The target is a short-chain dehydrogenase from Actinomycetes. The site lies near its N-terminus, where a helix and its flanking loops present a mixture of charged and nonpolar side chains to the binder, an antibody Fv.

Target sequence: MPVVMIGSAPTNLTDTVLAQLRDAGWDVAPDESGPVDAVVVDAGLAEGTVNDTAVAELLAGARRWPFHSGDAGGGAIVVVGSRDQLGSGKRAEAAAVAGALASVVRSLALELAPAQVRVNLVAPFDPSVEDVRSLLPTPVAVEDVAATVAFLADPRSSYITGQILFCCGGASLLSSLSV

Starting Fv: VH: EVQLQQSGAELVKPGASVKLSCTASGFTITQYRMHWVKQRPEQGLEWIGRIIPGEGSTKYDPKFQGKATITADTSSNTAYLQLSSLTSEDTAVYYCARGEVLDYWGQGTTLTVSS VL: DIVLTQSQKFMSTSVGDRVSVTCKASQNIRRDVAWYQQKPGQSPKALIYSAKYRFSGVPDRFTGSGSGTDFTLTISNVQSEDLAEYFCQQDRSELRTFGGGTKLEIK

Here is the predicted structure of the unmutated complex.
């Protein structure tokens, strides 16, 4: 049975990811003592907060987490960042952290590829931003973001690494136009 | 070393309120969900609810909705359980526990509600 | 509510024996069961998560098994310090529930 751990402070999003992965047959690890197949990290940036330690914690964790080794080795790291990495006229500090996380994800993907550990980022939009709209007609739900996180944790995404996936209903296209 | 240190025993009158505390050492409570559990000798263990301390989000068993209020103070690394409108049925040992899978438990706080 | 039933409230055994504590769920909870040990006068201590995985520091004579609705905690080579009450707990639901407990006596 595949095993997931949360590599960051718990959030409502990480709860939702765990529920979806349990429904898909995953088990949840309570600590770092045994091998894991995936680690989910929520930096909390989707809520518009500035998390000054997120980069350091991700780097330290990614080099410590107990992924499988040897010929059966590998796993996945999925980081939840923010669309603010594309720029924000009102949230420059949060945007800086989001951009740093995206860059670190690419660097870790390069570093961990020989161990067959994939590293990807999901970037939802920040619901606190006024006038941000999605192209899709329904509002994004935490379940939509969690499903994308679960997909990148799942071995069915096994050839995807170093990627930034915006899970925002197209809102990232509208943000680019508001520069 | 991971520890959860709970406040001392309480003897209170029916109708009063009480606030029990659970202080963490060896970890920061924002890193885990914090739970409260009630134990009575013939009723066993009953989950009361949990808090996500960083967000402040709570969930409760419906049996404790309106009876229990769970809060956290991240600056003191402490979770709290407030019980209101106390009755003799609230006489129990109350535990705090951390995490998705409740890997560490506090020592328990005995609450006695007696006239 | 998901009800967990531990049909035996008391069990008696001897040092060196093998004993099994059972837990039955009122509905399919897959593998979302944990086991806890509570020694007299102490708080519960975690033994098993996800039906079969031991927490760090738990002796390998404690093993968990089962899925769906029927779960078992097995203690092989029982030791005198295993005198305790044993509870199952489900986390399939956000509303956690516990079994009624099984008290193990060591002769």
């Amino acid at each position: 049975m595949p095993v997931v751990m949360i590599g960051s402070a718990p959030t409502n999003l990480t709860d939702t990811v765990l529920a979806q992965l349990r429904d898909a047959g995953w088990d949840v690890a309570p600590d770092e003592s045994g091998p894991v197949d995936a680690v989910v990290v929520d930096a909390g940036l989707a809520e518009g907060t500035v998390n000054d330690t997120a980069v350091a914690e991700l780097l330290a964790g990614a080099r410590r987490w107990p992924f499988h080794s040897g010929d059966a080795g590998g796993g996945a790291i999925v980081v939840v960042g923010s669309r603010d990495q594309l720029g924000s006229g009102k949230r420059a500090e949060a945007a800086a952290v989001a951009g740093a996380l995206a860059s670190v994800v690419r660097s870790l993907a390069l570093e961990l590829a020989p161990a067959q550990v994939r590293v990807n980022l999901v970037a939802p939009f920040d619901p606190s931003v006024e006038d941000v709209r999605s192209l899709l007609p329904t509002p994004v739900a935490v379940e939509d973001v969690a499903a994308t996180v679960a997909f990148l944790a799942d071995p069915r995404s096994s050839y995807i690494t170093g990627q930034i996936l915006f899970c925002c209903g197209g809102a990232s296209l509208l943000s680019s136009l508001s520069v | 070393e991971v520890q959860l240190q709970q406040s001392g025993a309480e003897l209170v009158k029916p109708g009063a309120s009480v606030k029990l505390s659970c202080t963490a050492s060896g970890f920061t409570i924002t890193q885990y969900r914090m739970h409260w559990v009630k134990q009575r000798p013939e009723q066993g263990l009953e989950w009361i609810g949990r808090i996500i301390p960083g967000e402040g989000s709570t969930k409760y068993d419906p049996k404790f909705q309106g009876k229990a209020t769970i809060t956290a103070d991240t600056s003191s690394n402490t979770a709290y359980l407030q019980l209101s409108s106390l009755t003799s049925e609230d006489t129990a040992v109350y535990y705090c526990a951390r995490g998705e899978v409740l890997d560490y438990w506090g020592q328990g706080t005995t609450l006695t509600v007696s006239s | 509510d998901i009800v967990l039933t531990q049909s035996q409230k008391f069990m008696s055994t001897s040092v060196g024996d093998r004993v099994s504590v059972t837990c039955k769920a009122s509905q399919n909870i897959r593998r979302d069961v944990a086991w806890y040990q509570q020694k007299p006068g102490q708080s519960p201590k975690a033994l098993i998560y996800s039906a079969k995985y031991r927490f760090s520091g738990v002796p390998d004579r404690f093993t968990g098994s089962g899925s769906g609705t029927d779960f078992t905690l097995t203690i092989s080579n029982v030791q005198s310090e295993d005198l305790a009450e044993y509870f199952c707990q489900q986390d399939r639901s956000e509303l956690r529930t516990f079994g009624g407990g099984t008290k193990l006596e060591i002769k």

Binder residues are marked HC (heavy chain) or LC (light chain) and numbered sequentially along each chain, not by an antibody scheme. All structures and outcomes are computed rather than measured, with each change in binding reflecting how a structure prediction model rates that variant's interface.

At the start, the HC faces target Pro10 to Asp15, the LC faces target Met1 and Asp23 to Asp27, and both reach target Arg22 and Pro30. Each candidate is made from, and compared with, the best design so far, called the reference.

## Candidate 1: HC position 54

HC p.Gly54Lys, in CDR-H2, makes predicted binding much weaker. The glycine has no steady contact, and the lysine only grazes target Ala9, Pro10, Gly44 and Asn51. A long, charged side chain arrives without finding a firm partner, though that hardly explains so large a loss. The starting design remains the reference.

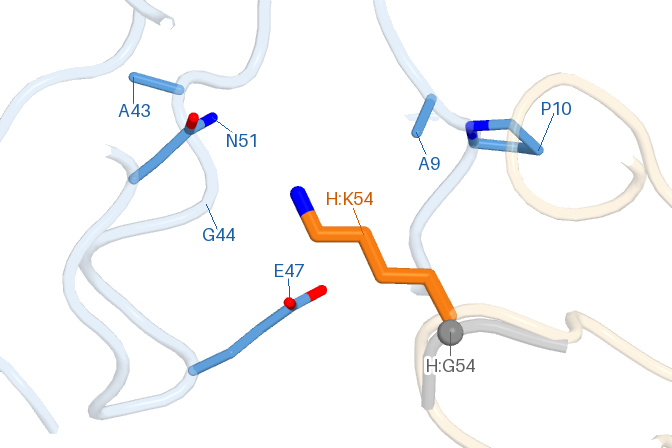
HC p.Gly54Lys, with the old residue in gray, the new one in orange, and target residues including Ala9, Pro10, Gly44 and Asn51 in blue. Dashes in these pictures mark polar contacts in a single prediction; the text goes by what most predictions agree on, which may be fewer bonds.

## Candidate 2: HC position 50

With HC p.Arg50Gln, also in CDR-H2, predicted binding is far weaker. The arginine forms a salt bridge with target Asp15, which neutral glutamine cannot reproduce. The variant has no reliable modelled placement, so the lost charge pair is only a likely cause. The arginine stays.

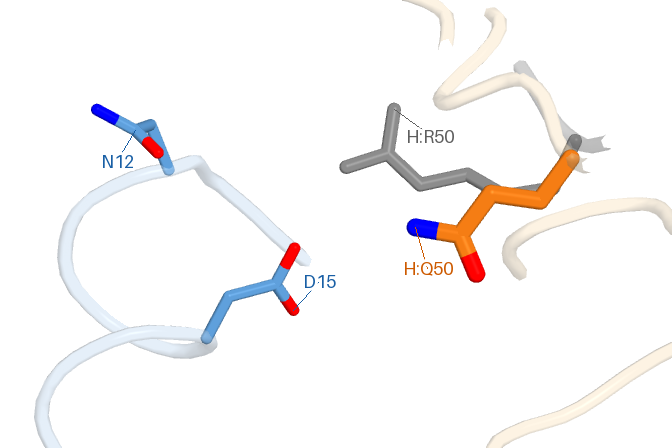
HC p.Arg50Gln beside target Asn12 and Asp15.

## Candidate 3: LC positions 49, 55 and 56

The combination LC p.Tyr49Leu + LC p.Phe55Trp + LC p.Ser56Tyr gives much weaker predicted binding and is discarded. In the reference, framework residue LC Tyr49 and CDR-L2 residue LC Phe55 both rest against target Pro30, while LC Ser56 has no consistent partner.

Aromatic rings pair well with proline, so removing one and enlarging the other may spoil the fit. However, the new positions are uncertain, and no single mutation can be blamed.

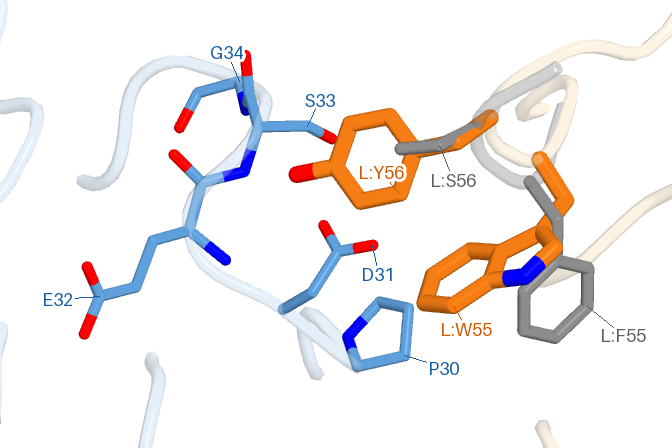
LC p.Phe55Trp + LC p.Ser56Tyr, overlaid on the reference pose near target Pro30 to Gly34.

## Candidate 4: position 55 of each chain

For HC p.Glu55Asp + LC p.Phe55Ile, predicted binding is far weaker, and the reference stands. In CDR-H2, HC Glu55 lies against target Thr11 and hydrogen-bonds to the backbone and side chain of target Asn12, despite the like charge of target Glu47 nearby.

Aspartate may be too short to keep those bonds, while isoleucine removes an aromatic face from target Pro30. Either could matter, but the modelled arrangement is too uncertain to tell.

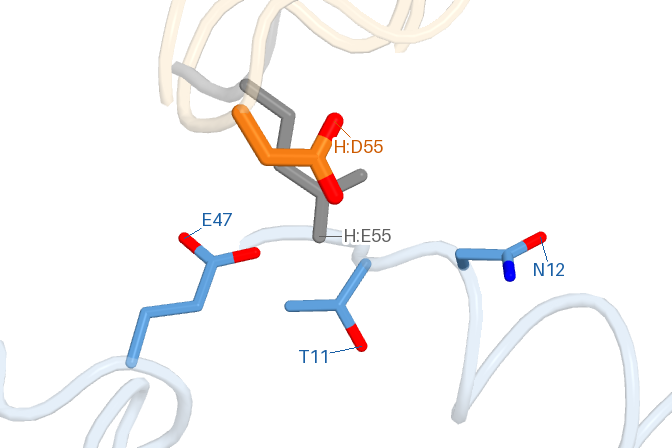
HC p.Glu55Asp with target Thr11, Asn12 and Glu47.

## Candidate 5: HC positions 31 and 54, LC position 53

Together, HC p.Gln31Lys + HC p.Gly54Lys + LC p.Tyr53Arg make predicted binding stronger, and all three enter the reference. In CDR-L2, LC Tyr53 touches and hydrogen-bonds to target Asp27. The arginine instead forms a salt bridge with that carboxylate and a hydrogen bond to the backbone of target Met1.

In CDR-H1, HC Lys31 brushes target Ala9 and Pro10, as the glutamine does, and also target Ser8 and Glu57. HC Lys54, unfavorable alone, again makes only glancing contact. The arginine offers the clearest chemical explanation, but its contribution is not isolated.

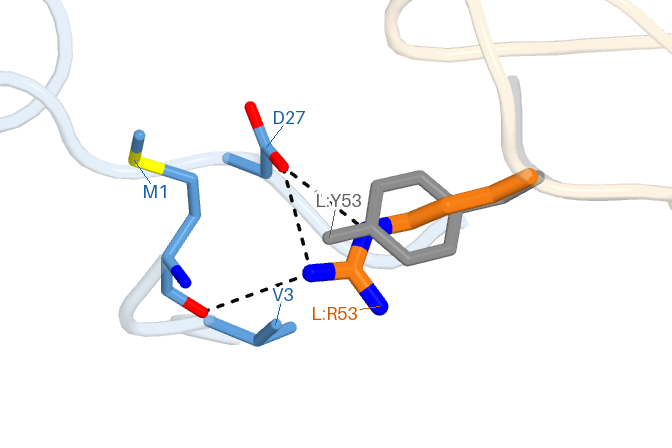
LC p.Tyr53Arg with target Met1, Val3 and Asp27.

## Candidate 6: LC positions 50 and 55

With LC p.Ser50Asp + LC p.Phe55Asp in CDR-L2, predicted binding becomes much weaker, so neither is kept. LC Ser50 sits against target Asp27, where another carboxylate could be repelled. The second aspartate replaces the ring that covers target Pro30. Both explanations rest on the old contacts, since the variant cannot be placed with confidence.

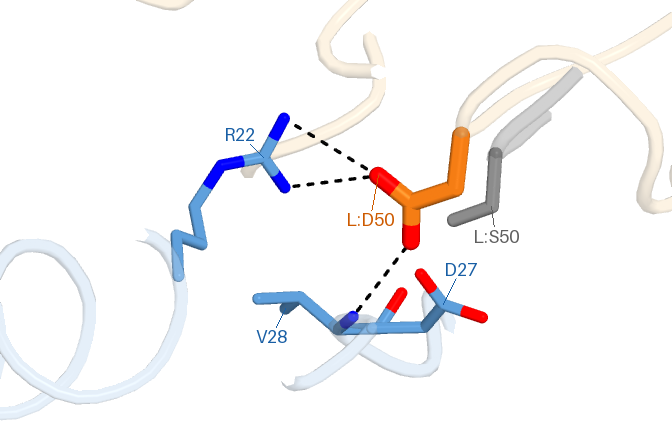
LC p.Ser50Asp near target Arg22, Asp27 and Val28.

## Candidate 7: HC position 101

HC p.Val101Trp, in CDR-H3, yields stronger predicted binding and is carried forward. Valine contacts only target Pro30. Tryptophan keeps that contact, extends to target Arg22 and hydrogen-bonds to the backbone of target Val28. Its broad ring and NH donor probably suit a patch offering both packing surface and an exposed backbone.

Elsewhere, a close approach between the like charges of HC Glu100 and target Asp15 disappears, which may help. LC Arg30 loses a hydrogen bond to the backbone of target Arg22.

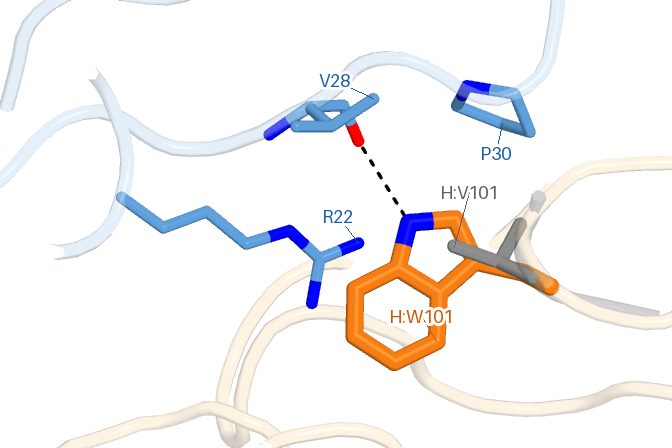
HC p.Val101Trp with target Arg22, Val28 and Pro30.

## Candidate 8: LC position 55

On its own, LC p.Phe55Asp leaves predicted binding far weaker. Phenylalanine lies against target Pro30, whereas aspartate makes no lasting contact. This isolates a position previously changed only in combinations, and suggests that a short, charged group cannot replace the ring against proline. The reference keeps phenylalanine.

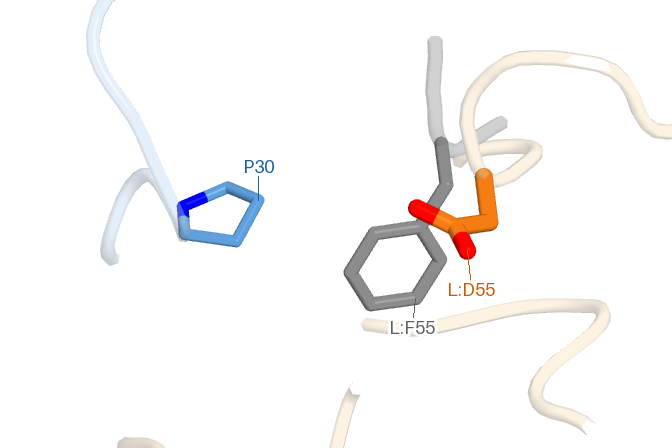
LC p.Phe55Asp beside target Pro30.

## Candidate 9: HC position 100, LC position 56

The pair HC p.Glu100Tyr + LC p.Ser56Thr produces stronger predicted binding and becomes the reference. In CDR-H3, HC Glu100 contacts target Arg22 and Val28 and forms a salt bridge with the former. Tyrosine trades that bridge for a hydrogen bond, keeps the packing and adds target Leu18, a nonpolar partner suited to its ring.

In CDR-L2, LC Ser56 only skims target Ser33, while threonine hydrogen-bonds to target Asp31 and Ser33. LC Asp32 also gains packing against target Arg22. Either mutation, or both, may account for the gain.

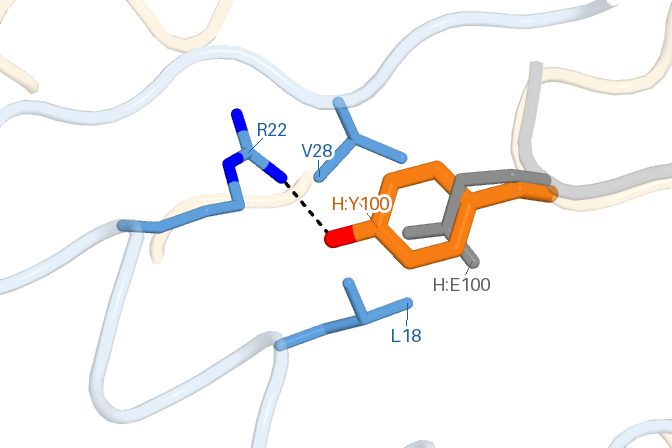
HC p.Glu100Tyr with target Leu18, Arg22 and Val28.

## Candidate 10: LC position 31

After LC p.Arg31Ile, in CDR-L1, predicted binding is much weaker. Arginine leans on target Met1, hydrogen-bonds to the backbone of target Gly25 and forms a salt bridge with target Asp27. Isoleucine keeps only the methionine contact, and LC Ser50 loses its packing against target Asp27.

The lost bonds need not be the cause, since a branched, nonpolar side chain may itself fit poorly in these polar surroundings. The mutation is dropped.

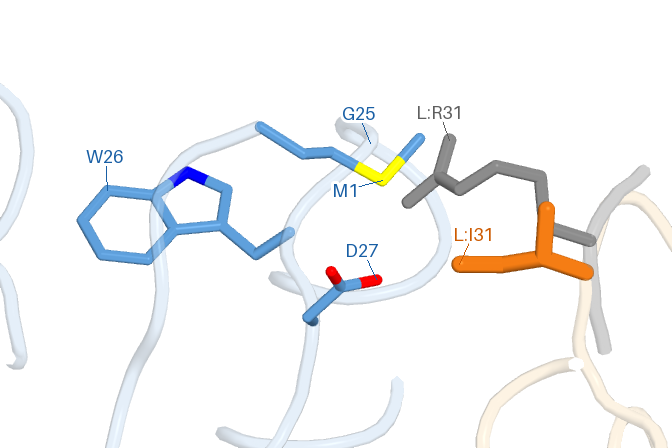
LC p.Arg31Ile with target Met1, Gly25, Trp26 and Asp27.

## Candidate 11: HC position 33

HC p.Arg33Tyr, in CDR-H1, makes predicted binding stronger and joins the reference. Arginine touches target Pro10 and forms a salt bridge with target Asp15. Tyrosine packs against both and hydrogen-bonds to the aspartate, which also gains contact with HC Ile52.

Because HC Arg50 already supplies a positive partner for target Asp15, a ring with a hydroxyl may be more useful here than a second charge.

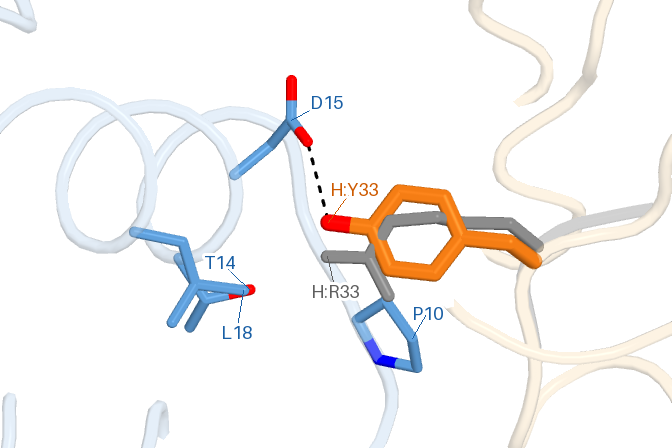
HC p.Arg33Tyr with target Pro10, Thr14, Asp15 and Leu18.

## Candidate 12: LC position 31

With LC p.Arg31Asp, predicted binding is essentially unchanged, and the reference stays. Aspartate loses the arginine's bonds to target Gly25 and Asp27 and scarcely reaches target Met1. The contacts do not explain why this charge reversal is tolerated. It suggests that the salt bridge is dispensable and that polarity or shape matters more, although the isoleucine result comes from an earlier reference.

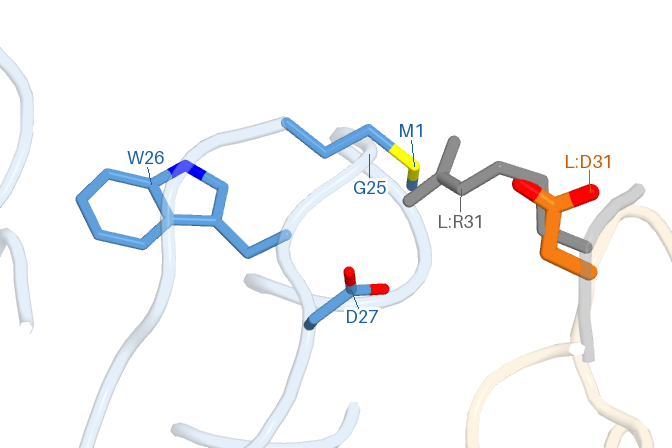
LC p.Arg31Asp with target Met1, Gly25, Trp26 and Asp27.

## Candidate 13: HC positions 32 and 33, LC position 32

Combining HC p.Tyr32Leu + HC p.Tyr33Arg + LC p.Asp32Glu gives far weaker predicted binding, and none is retained. At HC position 32, either residue merely grazes target Pro10. At LC position 32, in CDR-L1, either acid packs against target Arg22 and forms a salt bridge with it.

Restoring HC Arg33 recovers its bridge to target Asp15 but gives up the tyrosine's packing, and HC Ile52 loses contact with that aspartate. New contacts from HC Lys54 to target Ala9 and from LC Arg30 to target Asp23 evidently do not compensate. The reversion probably contributes, given candidate 11, but the other mutations may too.

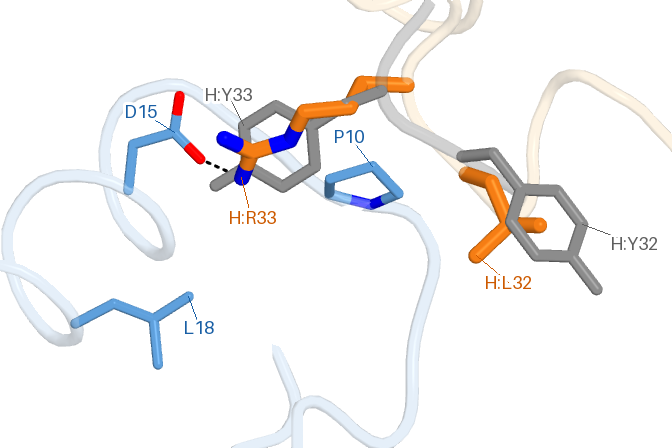
HC p.Tyr32Leu + HC p.Tyr33Arg near target Pro10, Asp15 and Leu18.

## Candidate 14: LC position 31

LC p.Arg31His leaves predicted binding about the same and is not adopted. Histidine keeps the packing against target Met1, loses the bond to target Gly25 and replaces the salt bridge to target Asp27 with a hydrogen bond. LC Ser50 no longer rests on target Asp27, and LC Arg53 loses its bond to the backbone of target Met1. This again fits a position that accepts varied polar side chains.

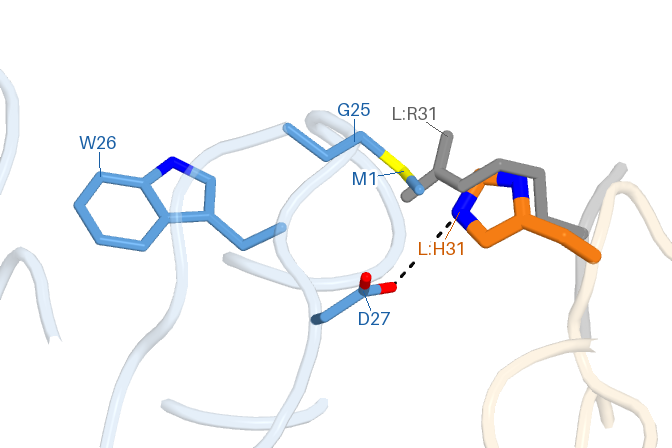
LC p.Arg31His with target Met1, Gly25, Trp26 and Asp27.

## The resulting design

Candidate 11 is the best overall, with much stronger predicted binding than the start and a confidently modelled interface. It carries HC p.Gln31Lys + HC p.Arg33Tyr + HC p.Gly54Lys + HC p.Glu100Tyr + HC p.Val101Trp + LC p.Tyr53Arg + LC p.Ser56Thr.

Final Fv: VH: EVQLQQSGAELVKPGASVKLSCTASGFTITKYYMHWVKQRPEQGLEWIGRIIPKEGSTKYDPKFQGKATITADTSSNTAYLQLSSLTSEDTAVYYCARGYWLDYWGQGTTLTVSS VL: DIVLTQSQKFMSTSVGDRVSVTCKASQNIRRDVAWYQQKPGQSPKALIYSAKRRFTGVPDRFTGSGSGTDFTLTISNVQSEDLAEYFCQQDRSELRTFGGGTKLEIK

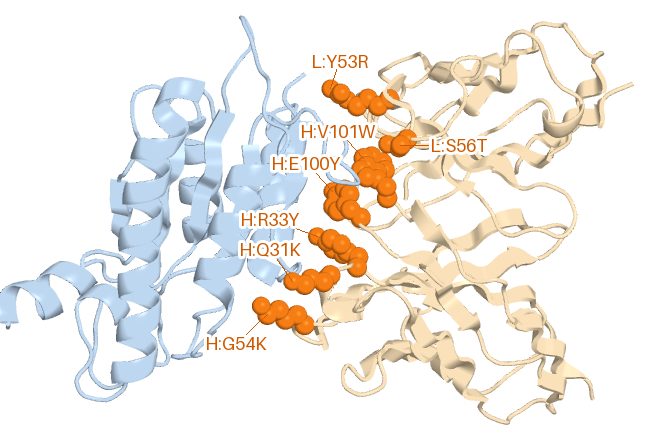
The whole final complex, with the target in pale blue, the binder in pale orange and the side chains that differ from the start as orange spheres.

## What this target wants

The predictions favor aromatic side chains that both pack and hydrogen-bond: HC Tyr33 at target Pro10 and Asp15, HC Trp101 at target Val28 and Pro30, and probably HC Tyr100 at target Leu18 and Arg22. They also favor keeping LC Phe55 and, less certainly, LC Tyr49 against target Pro30.

Around these rings, the preferred design pairs opposite charges. HC Arg50 meets target Asp15, LC Arg53 meets target Asp27, LC Arg92 meets target Asp23, HC Lys31 meets target Glu57, and LC Asp32 and LC Asp91 share target Arg22. HC Glu55 and LC Thr56 add hydrogen bonds to target Asn12 and Ser33, respectively. Of these, only HC Arg50 is tested alone, and a modelled salt bridge is not always needed, as LC position 31 shows.

The predictions argue against glutamine at HC position 50, aspartate at LC position 55 and isoleucine at LC position 31, where polar residues are tolerated. With less certainty, because the evidence comes from combinations, they also discourage shortening HC Glu55 or placing an acid at LC position 50 beside target Asp27.